The target is the cobalamin biosynthesis protein CobE from Pseudomonas.

Target sequence: MTPPPTPQTLVAGLGCRRGCSAEELLTLMNESLNHAGIALSAIRALASIDSKRDEPGLIQLAQQLKLPFEVFSAQQLAVFAPRLSHQSPVSYAHTGCFGVAESAALALCERVTGQRATLRVTRQTSDNATFALATGL

Starting binder sequence: VVYELEDGIIVTEEEFEEGKRIFDELMKKMGNDLEKLHEIGMLFYERVKKYPNEQRRRYLRAFYFYIYLKYGITFEDLLKKYKDDV

Structure prediction before any mutation:
């Protein structure tokens, strides 16, 4: 008898401009997940950078989805730079990391699983938000 | 002596002057072409990559401050233009 496969852990990373609505965030997530064939209910947690700890749209989104919302410092996220699909110098100048959504997804997924994470959905954008999805084994 | 940039980021005079020399070199090499700002920004990052991460960020903020001084384009304008900020 083979052991059951390890469940995939899916973690969403989010970035947004100040004042981005929970509606825009949720729309971006749903569109991105639908394109990838992933159910919203499969998402275990939301992550962002610590400057967004009190961003109302992200807090409202986490409450609506009944998901934990965790944040990381720029220093914690910066180590993921070589593993990003896209590196933005303006994002780095602004935040201290090259991509908030992808870095935060990888960081939280590794925290939760204790294993190396990979990007399941690379950075997706709307007018005021970014989304990425990480998975770990 | 230190310089305070937009958003309260503080750089030393040495950091500011070194960054300015690198900025001038790269802008000239790339024809002072604002359409190449992303590429120039990544080349600038490679020149300061040897420093610790927090110091590298200071250099990159200074890079966009030099853009402001030279062209009048604010960091806020650039943040609005690019969708992958925080």
């Amino acid at each position: 008898m083979t052991p059951p496969p390890t469940p995939q852990t899916l973690v969403a990373g989010l970035g947004c401009r100040r004042g981005c609505s929970a509606e825009e965030l949720l729309t971006l997530m749903n569109e991105s997940l639908n394109h990838a064939g992933i159910a919203l209910s499969a998402i275990r947690a939301l992550a962002s950078i610590d400057s967004k700890r009190d961003e109302p749209g992200l807090i409202q989104l986490a409450q609506q989805l009944k998901l934990p919302f965790e944040v990381f410092s720029a220093q914690q996220l910066a180590v993921f730079a070589p593993r990003l699909s896209h590196q933005s110098p303006v994002s780095y100048a602004h935040t201290g990391c090259f991509g908030v959504a992808e870095s935060a997804a990888l960081a939280l997924c590794e925290r939760v699983t204790g294993q190396r994470a990979t990007l399941r959905v690379t950075r997706q954008t709307s007018d005021n938000a970014t989304f990425a999805l990480a998975t770990g084994l | 002596v230190v310089y305070e940039l937009e958003d309260g980021i503080i750089v030393t005079e040495e950091e500011f002057e070194e960054g300015k020399r690198i900025f001038d070199e790269l802008m000239k090499k790339m024809g002072n072409d604002l359409e190449k700002l992303h590429e120039i920004g990544m080349l600038f990052y490679e020149r300061v990559k040897k420093y610790p991460n927090e110091q590298r960020r200071r250099y990159l903020r200074a890079f966009y401050f030099y853009i402001y001084l030279k062209y009048g384009i604010t960091f806020e304008d650039l943040l609005k233009k690019y969708k992958d900020d925080v």

Every structure and outcome here is computed, not measured.

## Trial 1: Y64W and D84N

Problem: What would you expect if the binder carried Y64W and D84N?

Solution: Expect much weaker binding. Binder Tyr64, in helix 3, rests against target Pro89, Val90 and Ala93 and hydrogen-bonds to the Val90 backbone. Asp84, in the binder's tail, pairs with target Arg123 and hydrogen-bonds to Ser88 and Ser91. The variant cannot be placed reliably, and either added bulk or lost charge could be responsible. The starting design remains the incumbent.

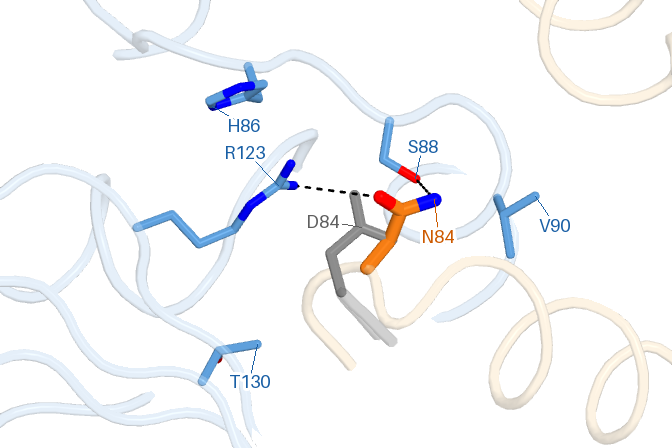
D84N near target Ser88 and Arg123, with the old side chain gray, the new one orange and target residues blue. Only one of the repeated predictions is pictured each time, with dashes for its possible hydrogen bonds; only those that persist from model to model count as bonds in the text.

## Trial 2: R57D and D85Q

Problem: R57D with D85Q: gain, loss, or wash?

Solution: A large predicted loss. Binder Arg57, in helix 3, lies along target Tyr92, Ala93, Thr95 and Gly96 and hydrogen-bonds to the backbone there, while binder Asp85 forms a salt bridge with target Arg17. Aspartate may suit that backbone poorly, and glutamine cannot keep the bridge, but no dependable structure emerges to check either idea. The incumbent stays.

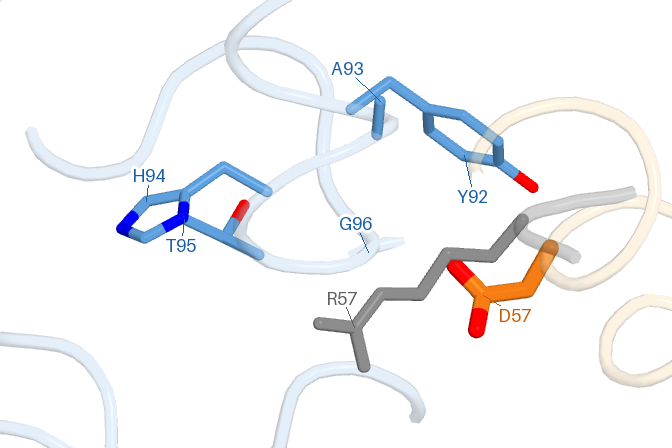
R57D laid onto the earlier pose, beside target Tyr92 through Gly96.

## Trial 3: R56Y and L78I

Problem: With R56Y and L78I, would the complex be more or less stable?

Solution: Much less stable, by prediction. In the incumbent, Arg56 of helix 3 leans on target Tyr92, and Leu78 of helix 4 only grazes target Val90. A rigid ring may fit poorly, or isoleucine may disturb its helix. Without a trustworthy model of the variant the cause stays open, and both are dropped.

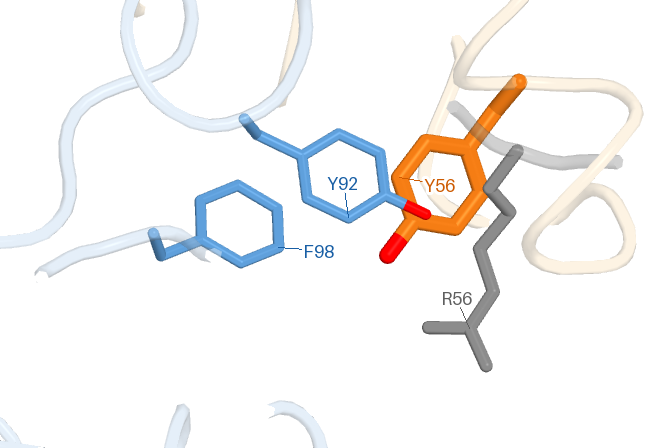
R56Y beside target Tyr92 and Phe98.

## Trial 4: M42R and F75W

Problem: Any binding penalty from M42R and F75W?

Solution: Yes, a penalty is predicted. Binder Met42, in helix 2, covers target Gln87, Pro89 and Phe98, whereas arginine keeps only Pro89. In helix 4, tryptophan retains Phe75's contacts with target Val90 and His94 but loses Ala93. Reduced nonpolar packing at either site could explain the result. Neither substitution is kept.

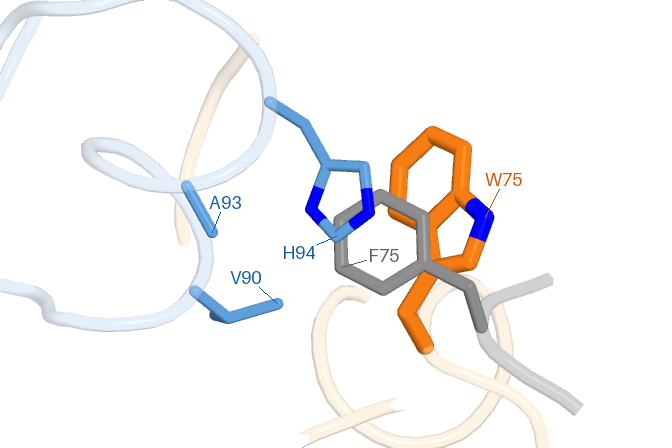
F75W beside target Val90, Ala93 and His94.

## Trial 5: L60M and V86D

Problem: Should L60M and V86D leave binding intact, or change it?

Solution: They are predicted to change it for the better. In helix 3, binder Met60 meets target Tyr92 and Ala93 as leucine did, perhaps fitting more comfortably because it is flexible. The binder's terminal Val86 only brushed the target, and Asp86 finds no lasting partner. The contacts do not reveal which substitution helps. Both enter the new incumbent.

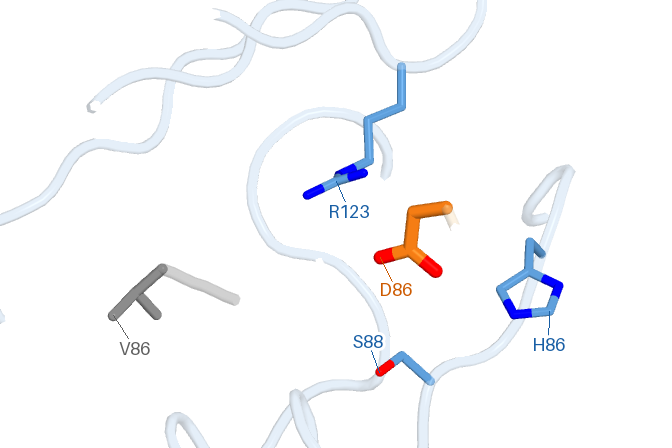
V86D near target His86, Ser88 and Arg123, with the old binder laid onto the new pose.

## Trial 6: L79F

Problem: Would you expect L79F to destabilise the complex?

Solution: Yes, the modelled complex is destabilised. Binder position 79, in helix 4, touches target Val90 and His94 with either side chain. Elsewhere, binder Arg57 loses its packing against target Ala93, although the tail gains contacts. An aromatic ring may be awkward here, but the contacts give no clear explanation. Leucine stays.

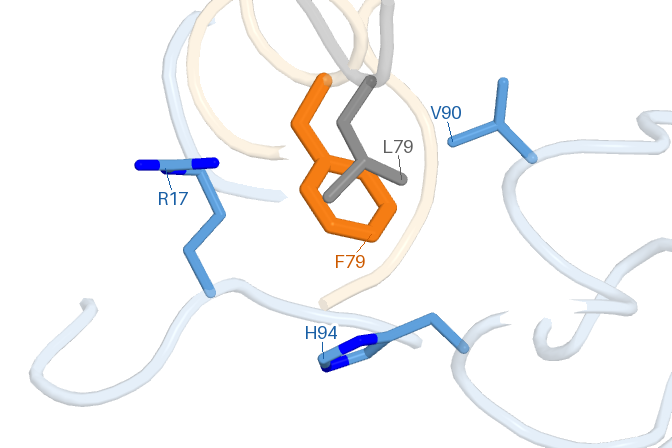
L79F beside target Arg17, Val90 and His94.

## Trial 7: R57M and L79F

Problem: What would you expect from R57M together with L79F?

Solution: Expect roughly unchanged binding. Binder Met57 gives up arginine's hydrogen bonds to the target backbone and lies against target Tyr92 and Gly96. Binder Phe79 again touches target Val90 and His94. Since L79F alone fares worse, methionine appears to compensate, suggesting that position 57 welcomes a nonpolar side chain. The incumbent is retained.

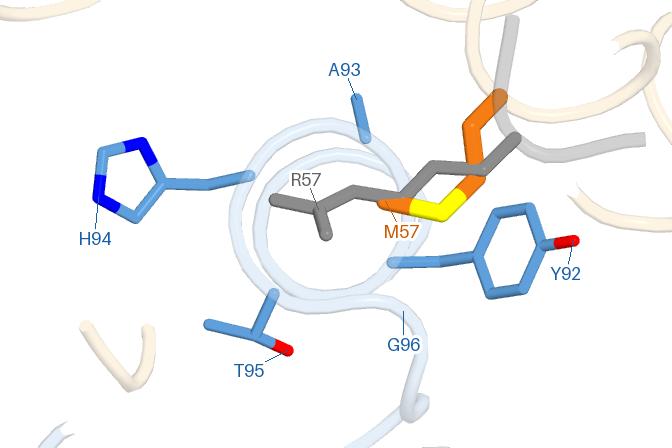
R57M beside target Tyr92 through Gly96.

## Trial 8: H38N

Problem: A quick check on H38N: gain, loss, or wash?

Solution: A predicted gain. Binder His38, in helix 2, sits against target Pro89. Asparagine preserves that contact and also engages target His86, with a hydrogen bond. Its small amide can donate or accept such bonds, which plausibly suits a neighbouring histidine. H38N joins the incumbent.

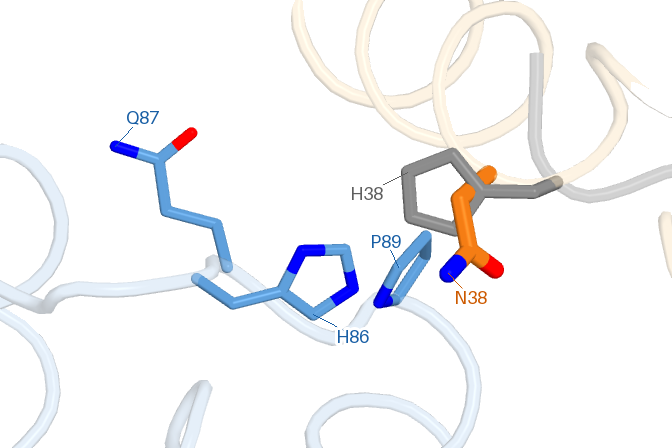
H38N beside target His86, Gln87 and Pro89.

## Trial 9: R57I

Problem: If R57I went into the binder, would the complex be more or less stable?

Solution: More stable, as computed. Binder Ile57 keeps contact with target Tyr92 while giving up Gly96 and the hydrogen bond to the His94 backbone. Binder Tyr82 also gains contacts with target Ser91 and Arg123. As with methionine, nonpolar packing against the target's Tyr92 ring seems worth more than arginine's hydrogen bonding. R57I is carried forward.

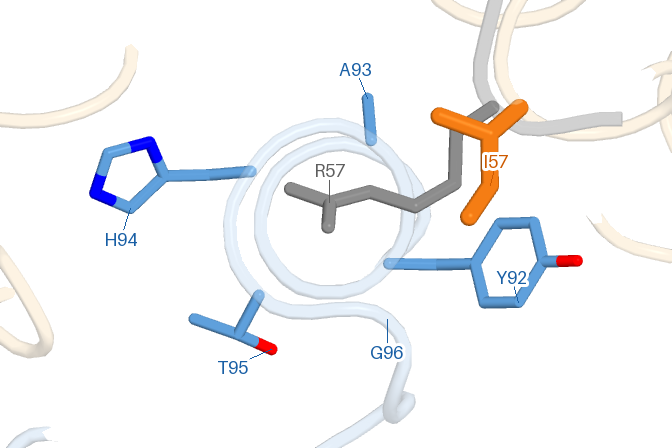
R57I beside target Tyr92, His94 and Gly96.

## Trial 10: E13K and D85N

Problem: Is there a binding penalty from E13K and D85N?

Solution: None is predicted, and no bonus either. Binder position 13, in helix 1, has no persistent target contact either way. The pose shifts, and where Asp85 only skimmed the surface, binder Asn85 hydrogen-bonds to target Cys16, Arg17, Ser126, Asp127 and Ala129. Binder Tyr82 loses packing, however, which may offset the new bonds. Neither substitution is adopted.

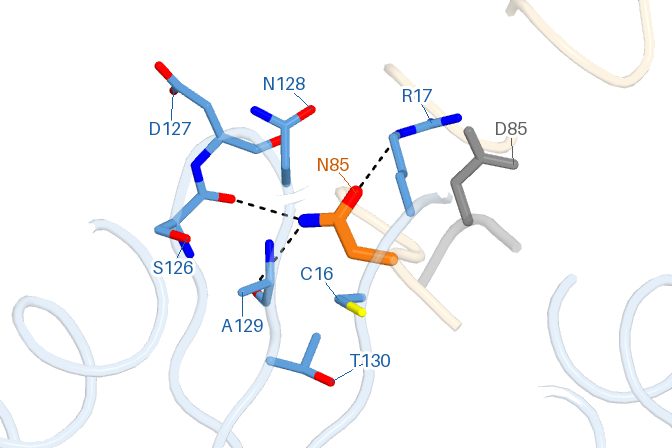
D85N near target Cys16, Arg17 and Ser126 through Thr130, with the old binder laid onto the new pose.

## Trial 11: R56K

Problem: Should you expect R56K to leave binding intact, or change it?

Solution: Expect it to leave binding about intact. Binder Lys56 lies against target Tyr92 as arginine did, so either long, positive side chain seems adequate. Hydrogen bonds from binder Asn38 and Asn53 disappear at little apparent cost. The incumbent keeps Arg56.

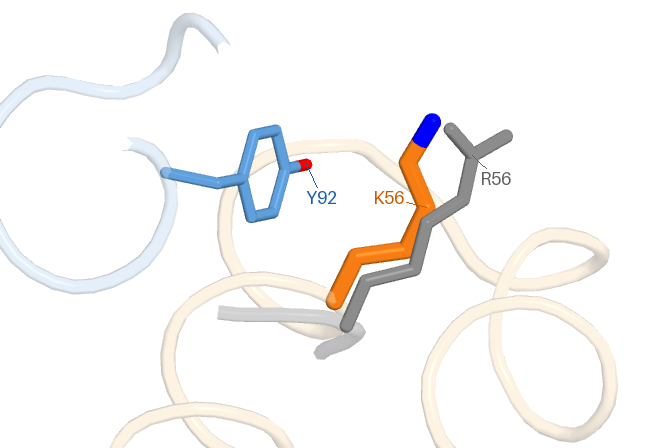
R56K beside target Tyr92.

## Trial 12: Y45F

Problem: Would Y45F destabilise the complex?

Solution: No, predicted stability stays about the same. In helix 2, binder Phe45 contacts target Tyr92 and Phe98 just as tyrosine did. The ring therefore appears to do the work, with little need for the hydroxyl. Tyr45 remains in the incumbent.

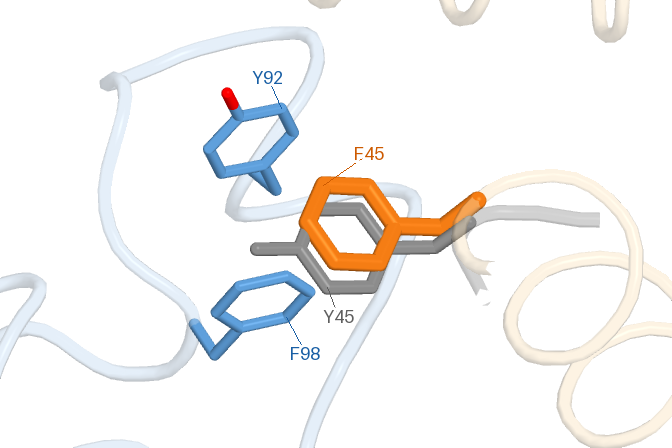
Y45F beside target Tyr92 and Phe98.

## Trial 13: Y64W

Problem: What would you expect from Y64W on its own?

Solution: Expect weaker binding. Binder Trp64 still touches target Pro89 and Val90 but loses Ala93, and its hydrogen bond moves from the backbone of Val90 to that of Pro89. Binder Tyr82 also sheds contacts. The larger ring probably cannot reproduce tyrosine's fit against this target helix. The incumbent stands.

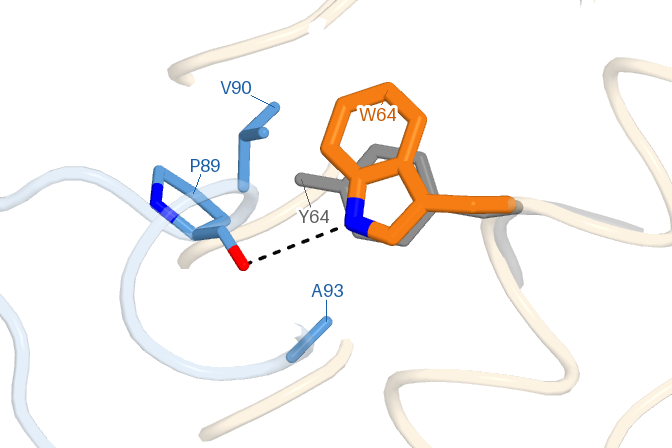
Y64W beside target Pro89, Val90 and Ala93.

## Trial 14: Y64V and L79Y

Problem: Is Y64V with L79Y a gain, a loss, or a wash?

Solution: A large computed loss. Binder Val64 scarcely reaches target Ala93 and forfeits tyrosine's other contacts, including the hydrogen bond. Binder Tyr79 leaves target Val90 and His94 for Arg17. Both substitutions take packing away from target Val90, a likely cause, though their shares cannot be separated. Both are discarded.

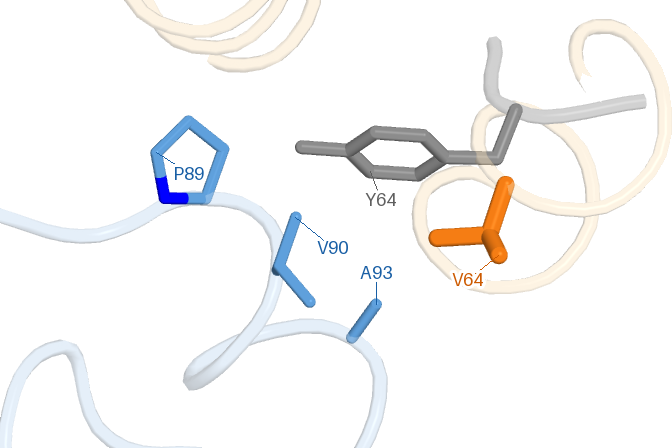
Y64V beside target Pro89, Val90 and Ala93.

## Trial 15: M60T and K80E

Problem: Would M60T and K80E make the complex more or less stable?

Solution: Far less stable, by prediction. Binder Thr60 reaches target Ala93 but no longer Tyr92, which also loses contact with binder Arg56. In helix 4, binder Glu80 gains a salt bridge to target Arg17. Lost packing around the target's Tyr92 may outweigh that bridge, although neither substitution is tested alone. The incumbent is unchanged.

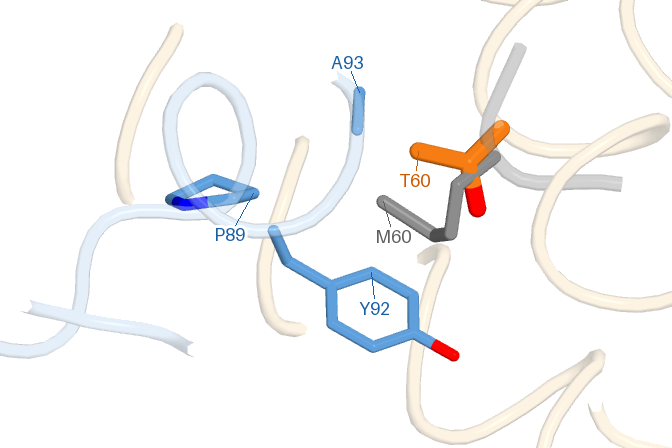
M60T beside target Pro89, Tyr92 and Ala93.

## Trial 16: L79K and D85N

Problem: Any binding penalty from L79K and D85N?

Solution: None; the prediction is a bonus. Binder Lys79 preserves leucine's contacts with target Val90 and His94, presumably through its flexible hydrocarbon stem. Binder Asn85 pairs backbone to backbone with target Cys16 and Arg17 and hydrogen-bonds to Ser126 and Ala129. Because D85N brings no net gain alongside E13K, the benefit may depend on lysine or on the combination. Both are kept.

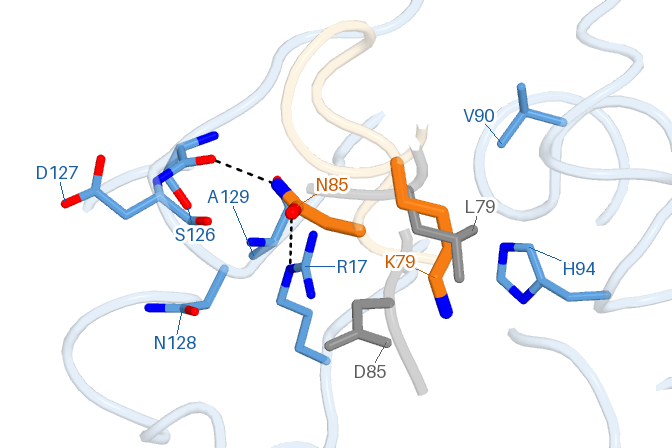
D85N and L79K near target Arg17, Val90, His94 and Ser126 through Ala129, with the old binder laid onto the new pose.

## What the predictions favour

The best design carries H38N, R57I, L60M, L79K, D85N and V86D. It is predicted to bind far better than the start, with a confidently modelled interface.

Final sequence: VVYELEDGIIVTEEEFEEGKRIFDELMKKMGNDLEKLNEIGMLFYERVKKYPNEQRIRYMRAFYFYIYLKYGITFEDLKKKYKDND

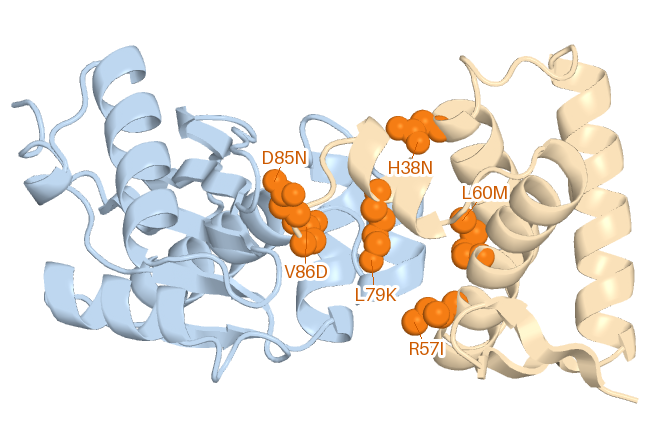
The final complex, with the target pale blue, the binder pale orange and side chains that differ from the start as orange spheres.

The predictions favour a binder that covers target Pro89, Val90, Tyr92, Ala93, His94 and Phe98 with well-fitted, largely nonpolar surfaces. On binder helix 3, that means isoleucine at 57, methionine at 60 and tyrosine at 64, with arginine or lysine at 56. Helix 2 does well with asparagine at 38, methionine at 42 and either tyrosine or phenylalanine at 45. Helix 4 contributes Phe75, Tyr82 and a non-aromatic chain at 79. The best combination pairs Lys79 with a polar tail whose Asp84, Asn85 and Asp86 hydrogen-bond to the target.

The predictions disfavour tryptophan at 64 and phenylalanine at 79. Paired substitutions also caution, less conclusively, against short side chains at 60 and 64, arginine at 42, tyrosine at 56, aspartate at 57 and tryptophan at 75. Above all, they argue against trading packing on target Val90 and Tyr92 for extra polar contacts.